Engineer: The target is a Ner winged helix-turn-helix DNA-binding domain-containing protein from Tistrella, possibly just one domain of it.

Its sequence is: MTLSVPTDPYVRTAWIVMQLRLRNTSLAEIARAHGWSKSVVSQALRSPLYLQEVAIADALDLTPEALFPERYDAAGHRRHPVKSTARSGGRNVEGKRPRRHAGAA

The starting design is an 88-residue minibinder: PSLAEEEAMLKAEYEKIAAEYEKIKGSGDAKAMKKLTKRAEKNLGQAADLLSRTPFSDQALMLKIMAIMSGLIPIIANLRREVKEIEA

The predicted pose of the binder on its target:
């Protein structure tokens, strides 16, 4: 995955469309697979919509932070509120492993 | 125009952009580079729109459009980097 993700949102939008098509998928296919409108998936290219950006990044075999780095700070925390993501990822810490020091921040 | 005709027009524009880029890269002319960047961004957006409207069954057309986009993206990145260096 050596392609550099463009940092400009306009260029990155075009780049994402192309990368998805290279993998035989598209924003419309992602929307259909998740029961979303295409417009909400497209909106994630310009605005921080966590669930949709995760789906787009996953289709490209990237993390959301790698794809939309401006939406995360240097510590890896999102700069914008994350809506409802705890509902789908509420497991994350099942951990039996208690030591996540995610932040001393 | 048909999707193929749109691709041919975007390819012709891409070839002009690429030729202009070769002429001005490294020149230090930030104004010319900014102008070309805007032109290239427009061409890229049009190519992405066309790709979105191209059926998956037309693999040959998809690949032609992607070739345009693959050429434009590094040109835009290089132009932006050079302008930033000139104006820094």
């Amino acid at each position: 995955m050596t392609l550099s993700v463009p940092t400009d949102p306009y260029v990155r939008t075009a780049w994402i469309v192309m990368q998805l098509r290279l993998r035989n998928t598209s924003l419309a296919e992602i929307a259909r697979a998740h029961g979303w409108s295409k417009s909400v998936v497209s909106q994630a290219l310009r605005s921080p919509l966590y669930l949709q950006e995760v789906a787009i990044a996953d289709a490209l075999d990237l993390t959301p932070e790698a794809l939309f780095p401006e939406r995360y700070d240097a510590a890896g925390h999102r700069r914008h509120p994350v809506k409802s993501t705890a509902r789908s990822g509420g497991r994350n810490v099942e951990g039996k492993r208690p030591r996540r020091h995610a932040g001393a921040a | 125009p048909s999707l193929a005709e749109e691709e041919a027009m975007l390819k012709a524009e891409y070839e002009k952009i690429a030729a202009e880029y070769e002429k001005i890269k490294g020149s230090g002319d930030a104004k010319a580079m900014k102008k070309l960047t805007k032109r290239a961004e427009k061409n890229l957006g049009q190519a992405a729109d066309l790709l979105s409207r191209t059926p998956f069954s037309d693999q040959a057309l998809m690949l032609k459009i992607m070739a345009i986009m693959s050429g434009l993206i590094p040109i835009i990145a290089n132009l932006r980097r050079e302008v930033k260096e000139i104006e820094a």

Where on the target does it sit?

Analyst: Mainly along a helix carrying the target's Y10, V11, A14, W15, V17, M18, R21 and L22, a largely hydrophobic surface flanked by loop residues D8, N24 and T25. The binder covers it with helices 2 and 3 and their connecting loop. Every structure and every effect on binding here is a computed prediction, not a measurement.

Engineer: What does K16E+M62L do, in the binder's helices 1 and 3?

Analyst: The modelled interaction gets weaker, so the start remains the working design. M62 originally rests against the target's R21, while K16 has no lasting contact. The variant cannot be placed reliably, and neither substitution can be blamed alone.

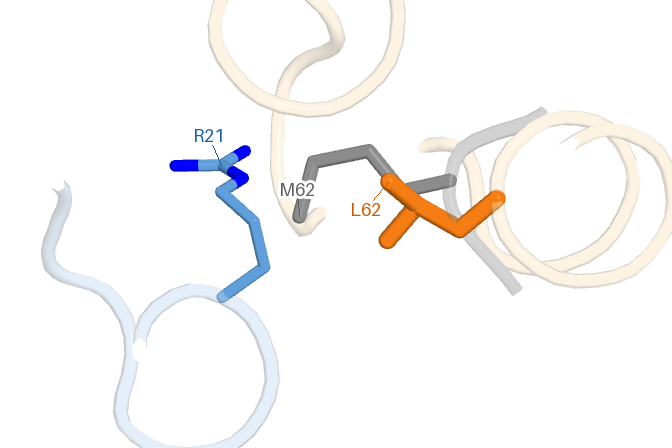
M62L beside target R21, with the old side chain gray, the new one orange and target residues blue. The close-ups each come from a single predicted structure, whose polar contacts are dashed; the description keeps to bonds found in a majority of the models.

Engineer: And I73F, in helix 3?

Analyst: The modelled interaction gets much stronger, and this becomes the working design. Isoleucine touches the target's V11 and W15; phenylalanine keeps both and also reaches A14 and M18. The broad ring probably fills this hydrophobic patch more completely.

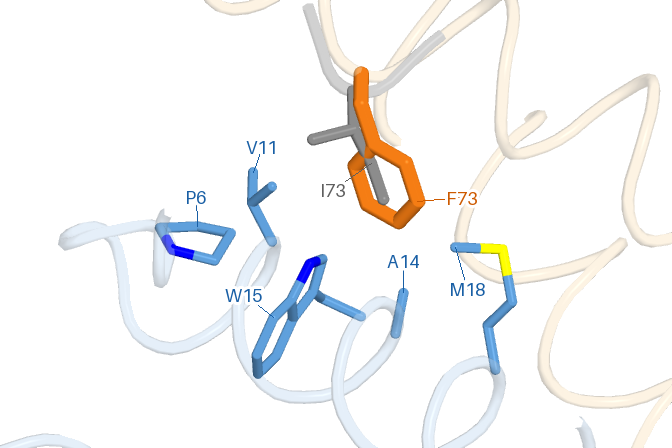
I73F with target P6, V11, A14, W15 and M18.

Engineer: What about M62A?

Analyst: It strengthens the modelled interaction and is carried forward. Alanine only grazes the target's R21, where methionine lies against it, and the backbone of binder P55 gains a hydrogen bond to that arginine. Removing methionine may let R21 settle against the binder's loop.

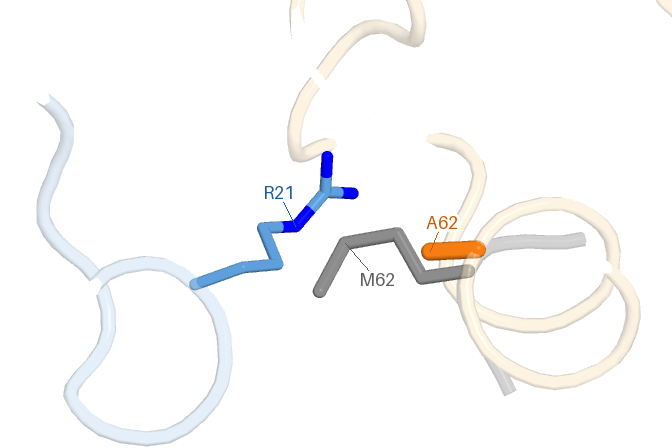
M62A next to target R21.

Engineer: How does A48R fare, in helix 2?

Analyst: The modelled interaction is far weaker, so alanine stays. A48 nestles against the target's A14 and V17, whereas the arginine variant has no dependable bound arrangement. A long, charged side chain is plausibly hard to accommodate at such a close, nonpolar contact.

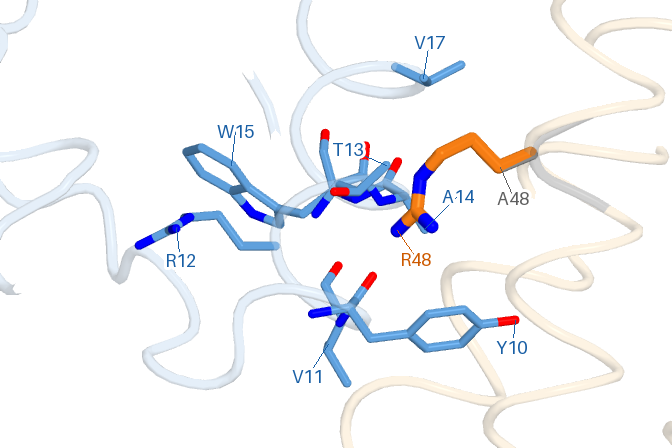
A48R laid onto the earlier design's pose, with target residues including T13, A14 and V17.

Engineer: What happens with G45V, in the same helix?

Analyst: The modelled interaction is about unchanged, and glycine stays. G45 brushes the target's Y10, while valine finds no steady partner and binder E41 loses its contacts with Y10. That suggests those contacts contribute little.

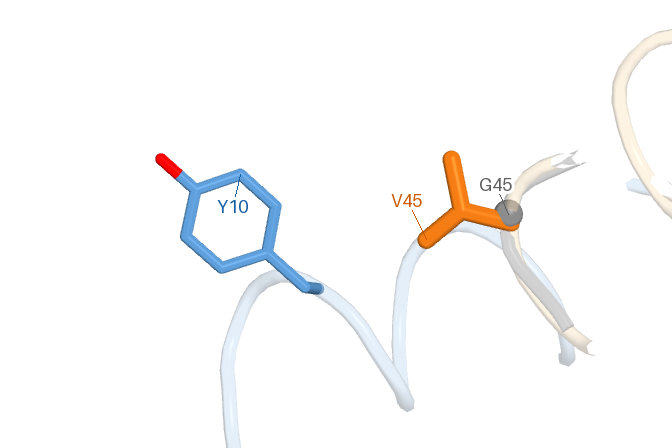
G45V near target Y10.

Engineer: And E41I+S52E, both in helix 2?

Analyst: Together they give a stronger modelled interaction and join the working design. I41 trades glutamate's contacts with target Y10 for packing against V11, and removes a negative charge near the target's D8. Where S52 only skims target V17, E52 presses against it and forms a salt bridge with target K38. Both changes look electrostatically favorable, but their shares cannot be separated.

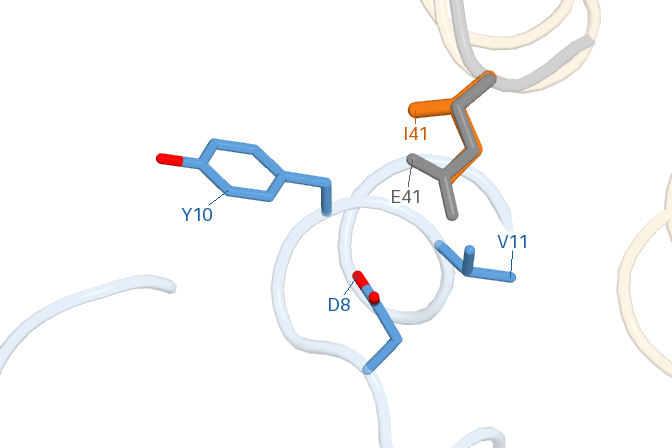
E41I with target D8, Y10 and V11.

Engineer: What does D49G do, also in helix 2?

Analyst: It leaves the modelled interaction much as it is and is not adopted. Neither residue has a persistent contact with the target. Glycine generally destabilizes helices, but no cost is apparent here.

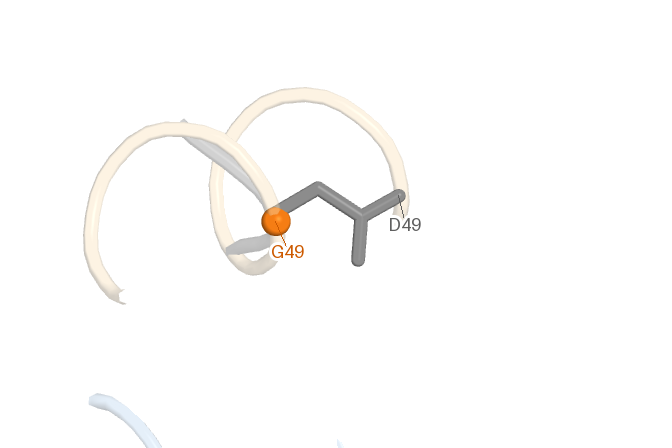
D49G, with no target residue near enough to draw.

Engineer: How about A48L?

Analyst: The modelled interaction weakens, so A48 is retained. Leucine still meets the target's A14 and V17, but binder L51 loses its contact with V17 and binder E52 loses its salt bridge to target K38. The added bulk seems to disturb its neighbors' fit.

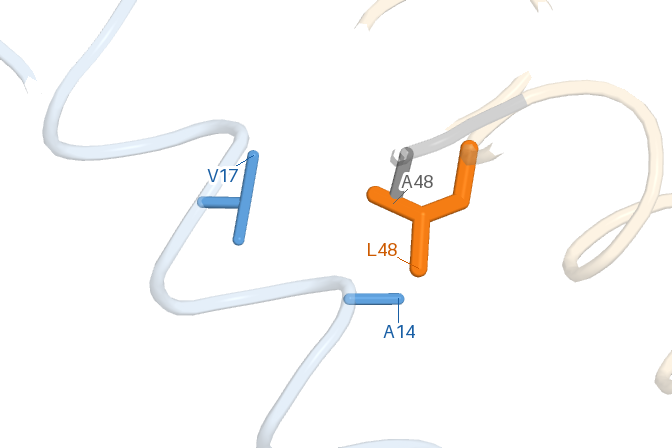
A48L against target A14 and V17.

Engineer: What comes of I76W, in helix 3?

Analyst: The modelled interaction holds about level, and isoleucine stays. I76 hardly reaches the target's V11, while tryptophan lies against P6, D8 and V11. Meanwhile, binder R80 gives up its packing and salt bridge with target D8 for packing and a hydrogen bond with T7. The gains and losses may cancel.

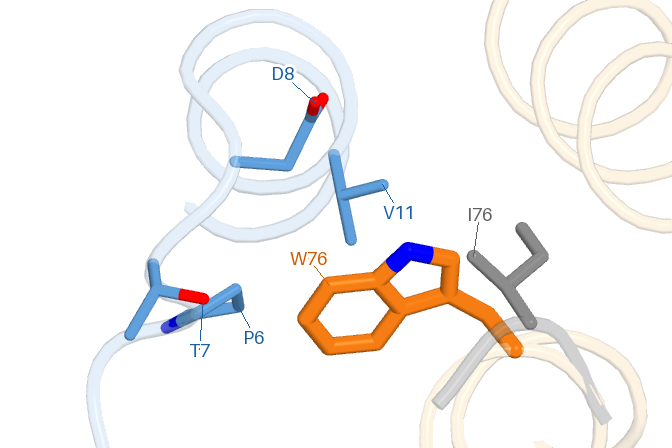
I76W with target P6, T7, D8 and V11.

Engineer: And Q46K+L51F, in helix 2?

Analyst: That pair makes the modelled interaction much weaker and is dropped. Position 46 has no stable target contact either way. L51 spans the target's V17, M18 and R21; phenylalanine keeps the backbone hydrogen bond to R21 but loses M18, and binder M66 no longer packs against R21. A poorly fitting ring is the likelier cause, though it is not isolated.

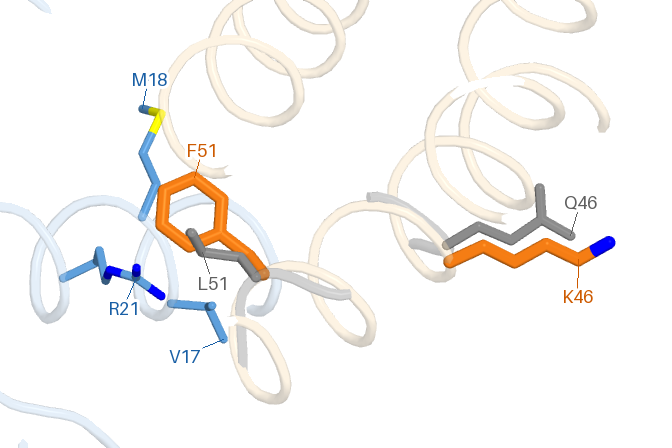
Q46K+L51F with target V17, M18 and R21.

Engineer: What about A62K+R80K, in helix 3?

Analyst: There is no real change in the modelled interaction, and neither is kept. K80 preserves arginine's packing and salt bridge with target D8, as suits another positive side chain. K62, like alanine, scarcely meets target R21, although binder P55 loses its hydrogen bond there.

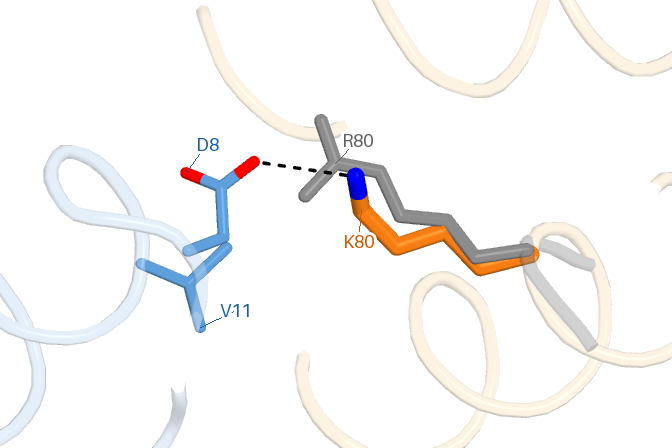
R80K with target D8 and V11.

Engineer: How does D58E do, in the connecting loop?

Analyst: The modelled interaction stays about the same, so D58 remains. Both acidic side chains make only glancing contact with the target's R21. Binder F56 loses its contact with target S26, apparently at little cost.

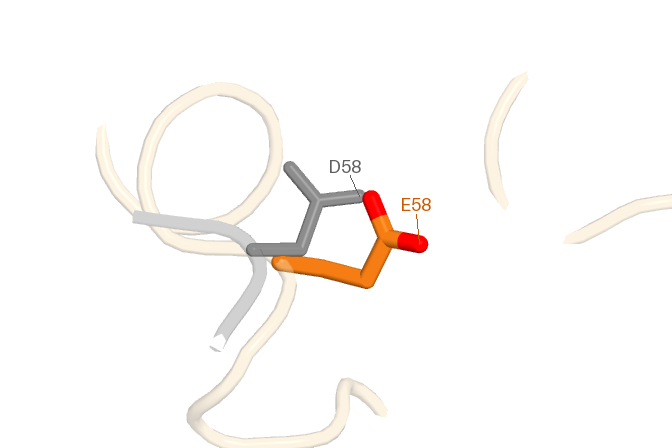
D58E, with no target residue within drawing range.

Engineer: And M69K+I76P, in helix 3?

Analyst: The modelled interaction becomes far weaker, and the working design stands. M69 lies against the target's A14 and M18, and I76 lightly touches V11; the variant has no trustworthy placement to compare. Lysine would bring charge into a hydrophobic contact, and proline tends to break helices. Either or both could be responsible.

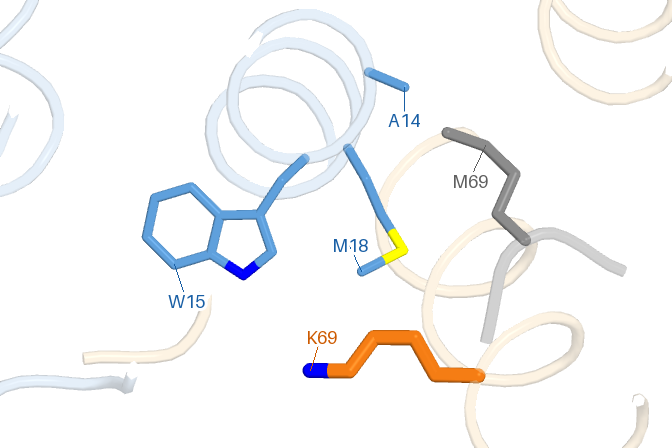
M69K laid onto the earlier design's pose, with target A14, W15 and M18.

Engineer: What does A62S+R80F give?

Analyst: An essentially unchanged modelled interaction, so it is not carried forward. Serine replaces alanine's faint contact with a hydrogen bond to target R21, while binder P55 loses its own and binder L51 leaves target V17. F80 still touches target D8 but cannot form the salt bridge. That bridge may be dispensable, unless serine compensates.

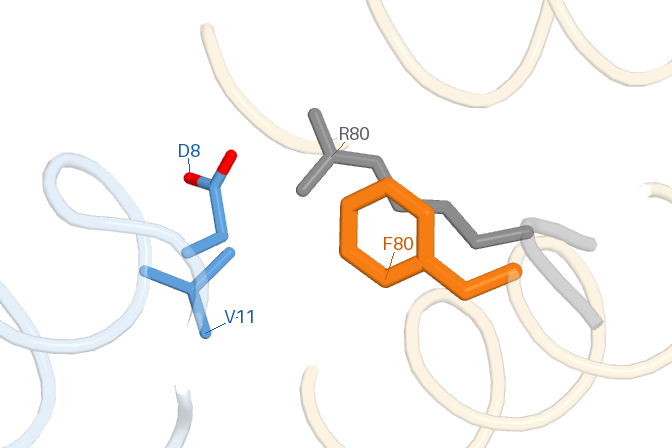
R80F beside target D8 and V11.

Engineer: What about A48R+F73Y?

Analyst: The modelled interaction gets weaker, and both are set aside. This time arginine has a defined position, adding target T13 to alanine's contacts with A14 and V17, while binder I41 shifts from target V11 to Y10. Tyrosine keeps the ring's packing with target V11, W15 and M18, loses it with A14, and hydrogen bonds to the backbone of A14 and W15. Given A48R alone, arginine is the natural suspect; tyrosine's own effect is unresolved.

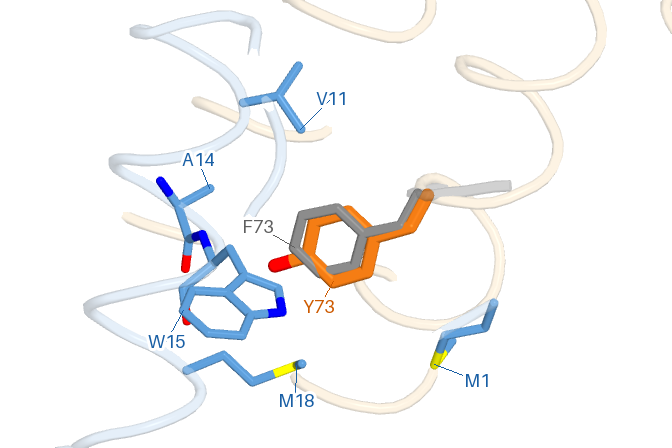
F73Y with target M1, V11, A14, W15 and M18.

Engineer: And F56L, in the loop?

Analyst: The modelled interaction barely moves, and phenylalanine stays. F56 covers the target's R21, N24, T25 and S26, whereas leucine reaches only R21. Binder E52 leaves target V17, touches L27 and hydrogen bonds to the backbone of L27 and A28, which may offset the loss.

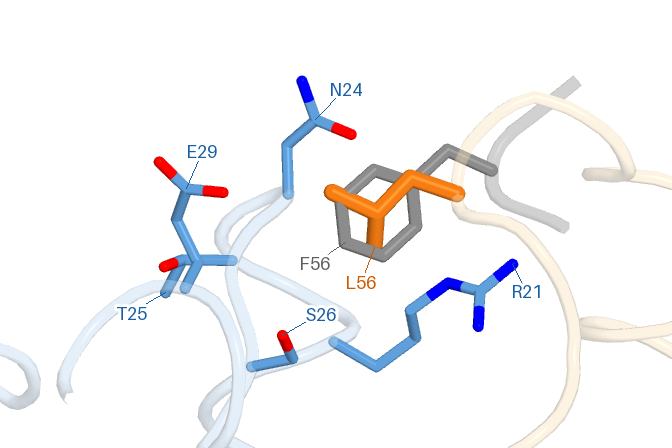
F56L with target R21, N24, T25, S26 and E29.

Engineer: Which design comes out best overall?

Analyst: The one carrying E41I+S52E+M62A+I73F. Its modelled interaction is far stronger than the start's, and its interface is predicted with confidence.

Its sequence is: PSLAEEEAMLKAEYEKIAAEYEKIKGSGDAKAMKKLTKRAIKNLGQAADLLERTPFSDQALALKIMAIMSGLFPIIANLRREVKEIEA

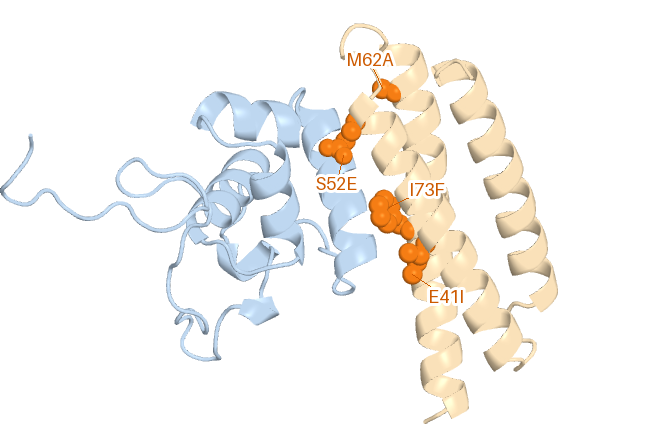
The whole final complex, with the target pale blue, the binder pale orange and side chains that differ from the start as orange spheres.

Engineer: So what does this target want from a binder?

Analyst: The predictions favor a closely fitted hydrophobic face over the target's V11, A14, W15, V17, M18 and L22. The binder supplies it through I41, L44, A48, L51, M66, M69 and F73. The clearest preferences are phenylalanine over isoleucine at 73 and a small residue at 48.

Around that core, the binder's backbone at L51, T54 and P55 hydrogen bonds to target R21, with F56 alongside and alanine preferred to methionine at 62. The P55 bond seems optional, since variants with lysine or serine at 62 lose it and hold level. A nonpolar residue at binder position 41, near target D8, and glutamate at 52, facing target K38, are favored as a pair.

The predictions argue against bulk at binder position 48. Evidence from paired substitutions also suggests avoiding a ring at 51, charge at 69 and proline in helix 3. Binder positions 45, 49, 56, 58 and 80 tolerate the substitutions tried, as 76 does tryptophan, without a predicted gain. Extra contacts seem to help most when the neighboring ones stay intact.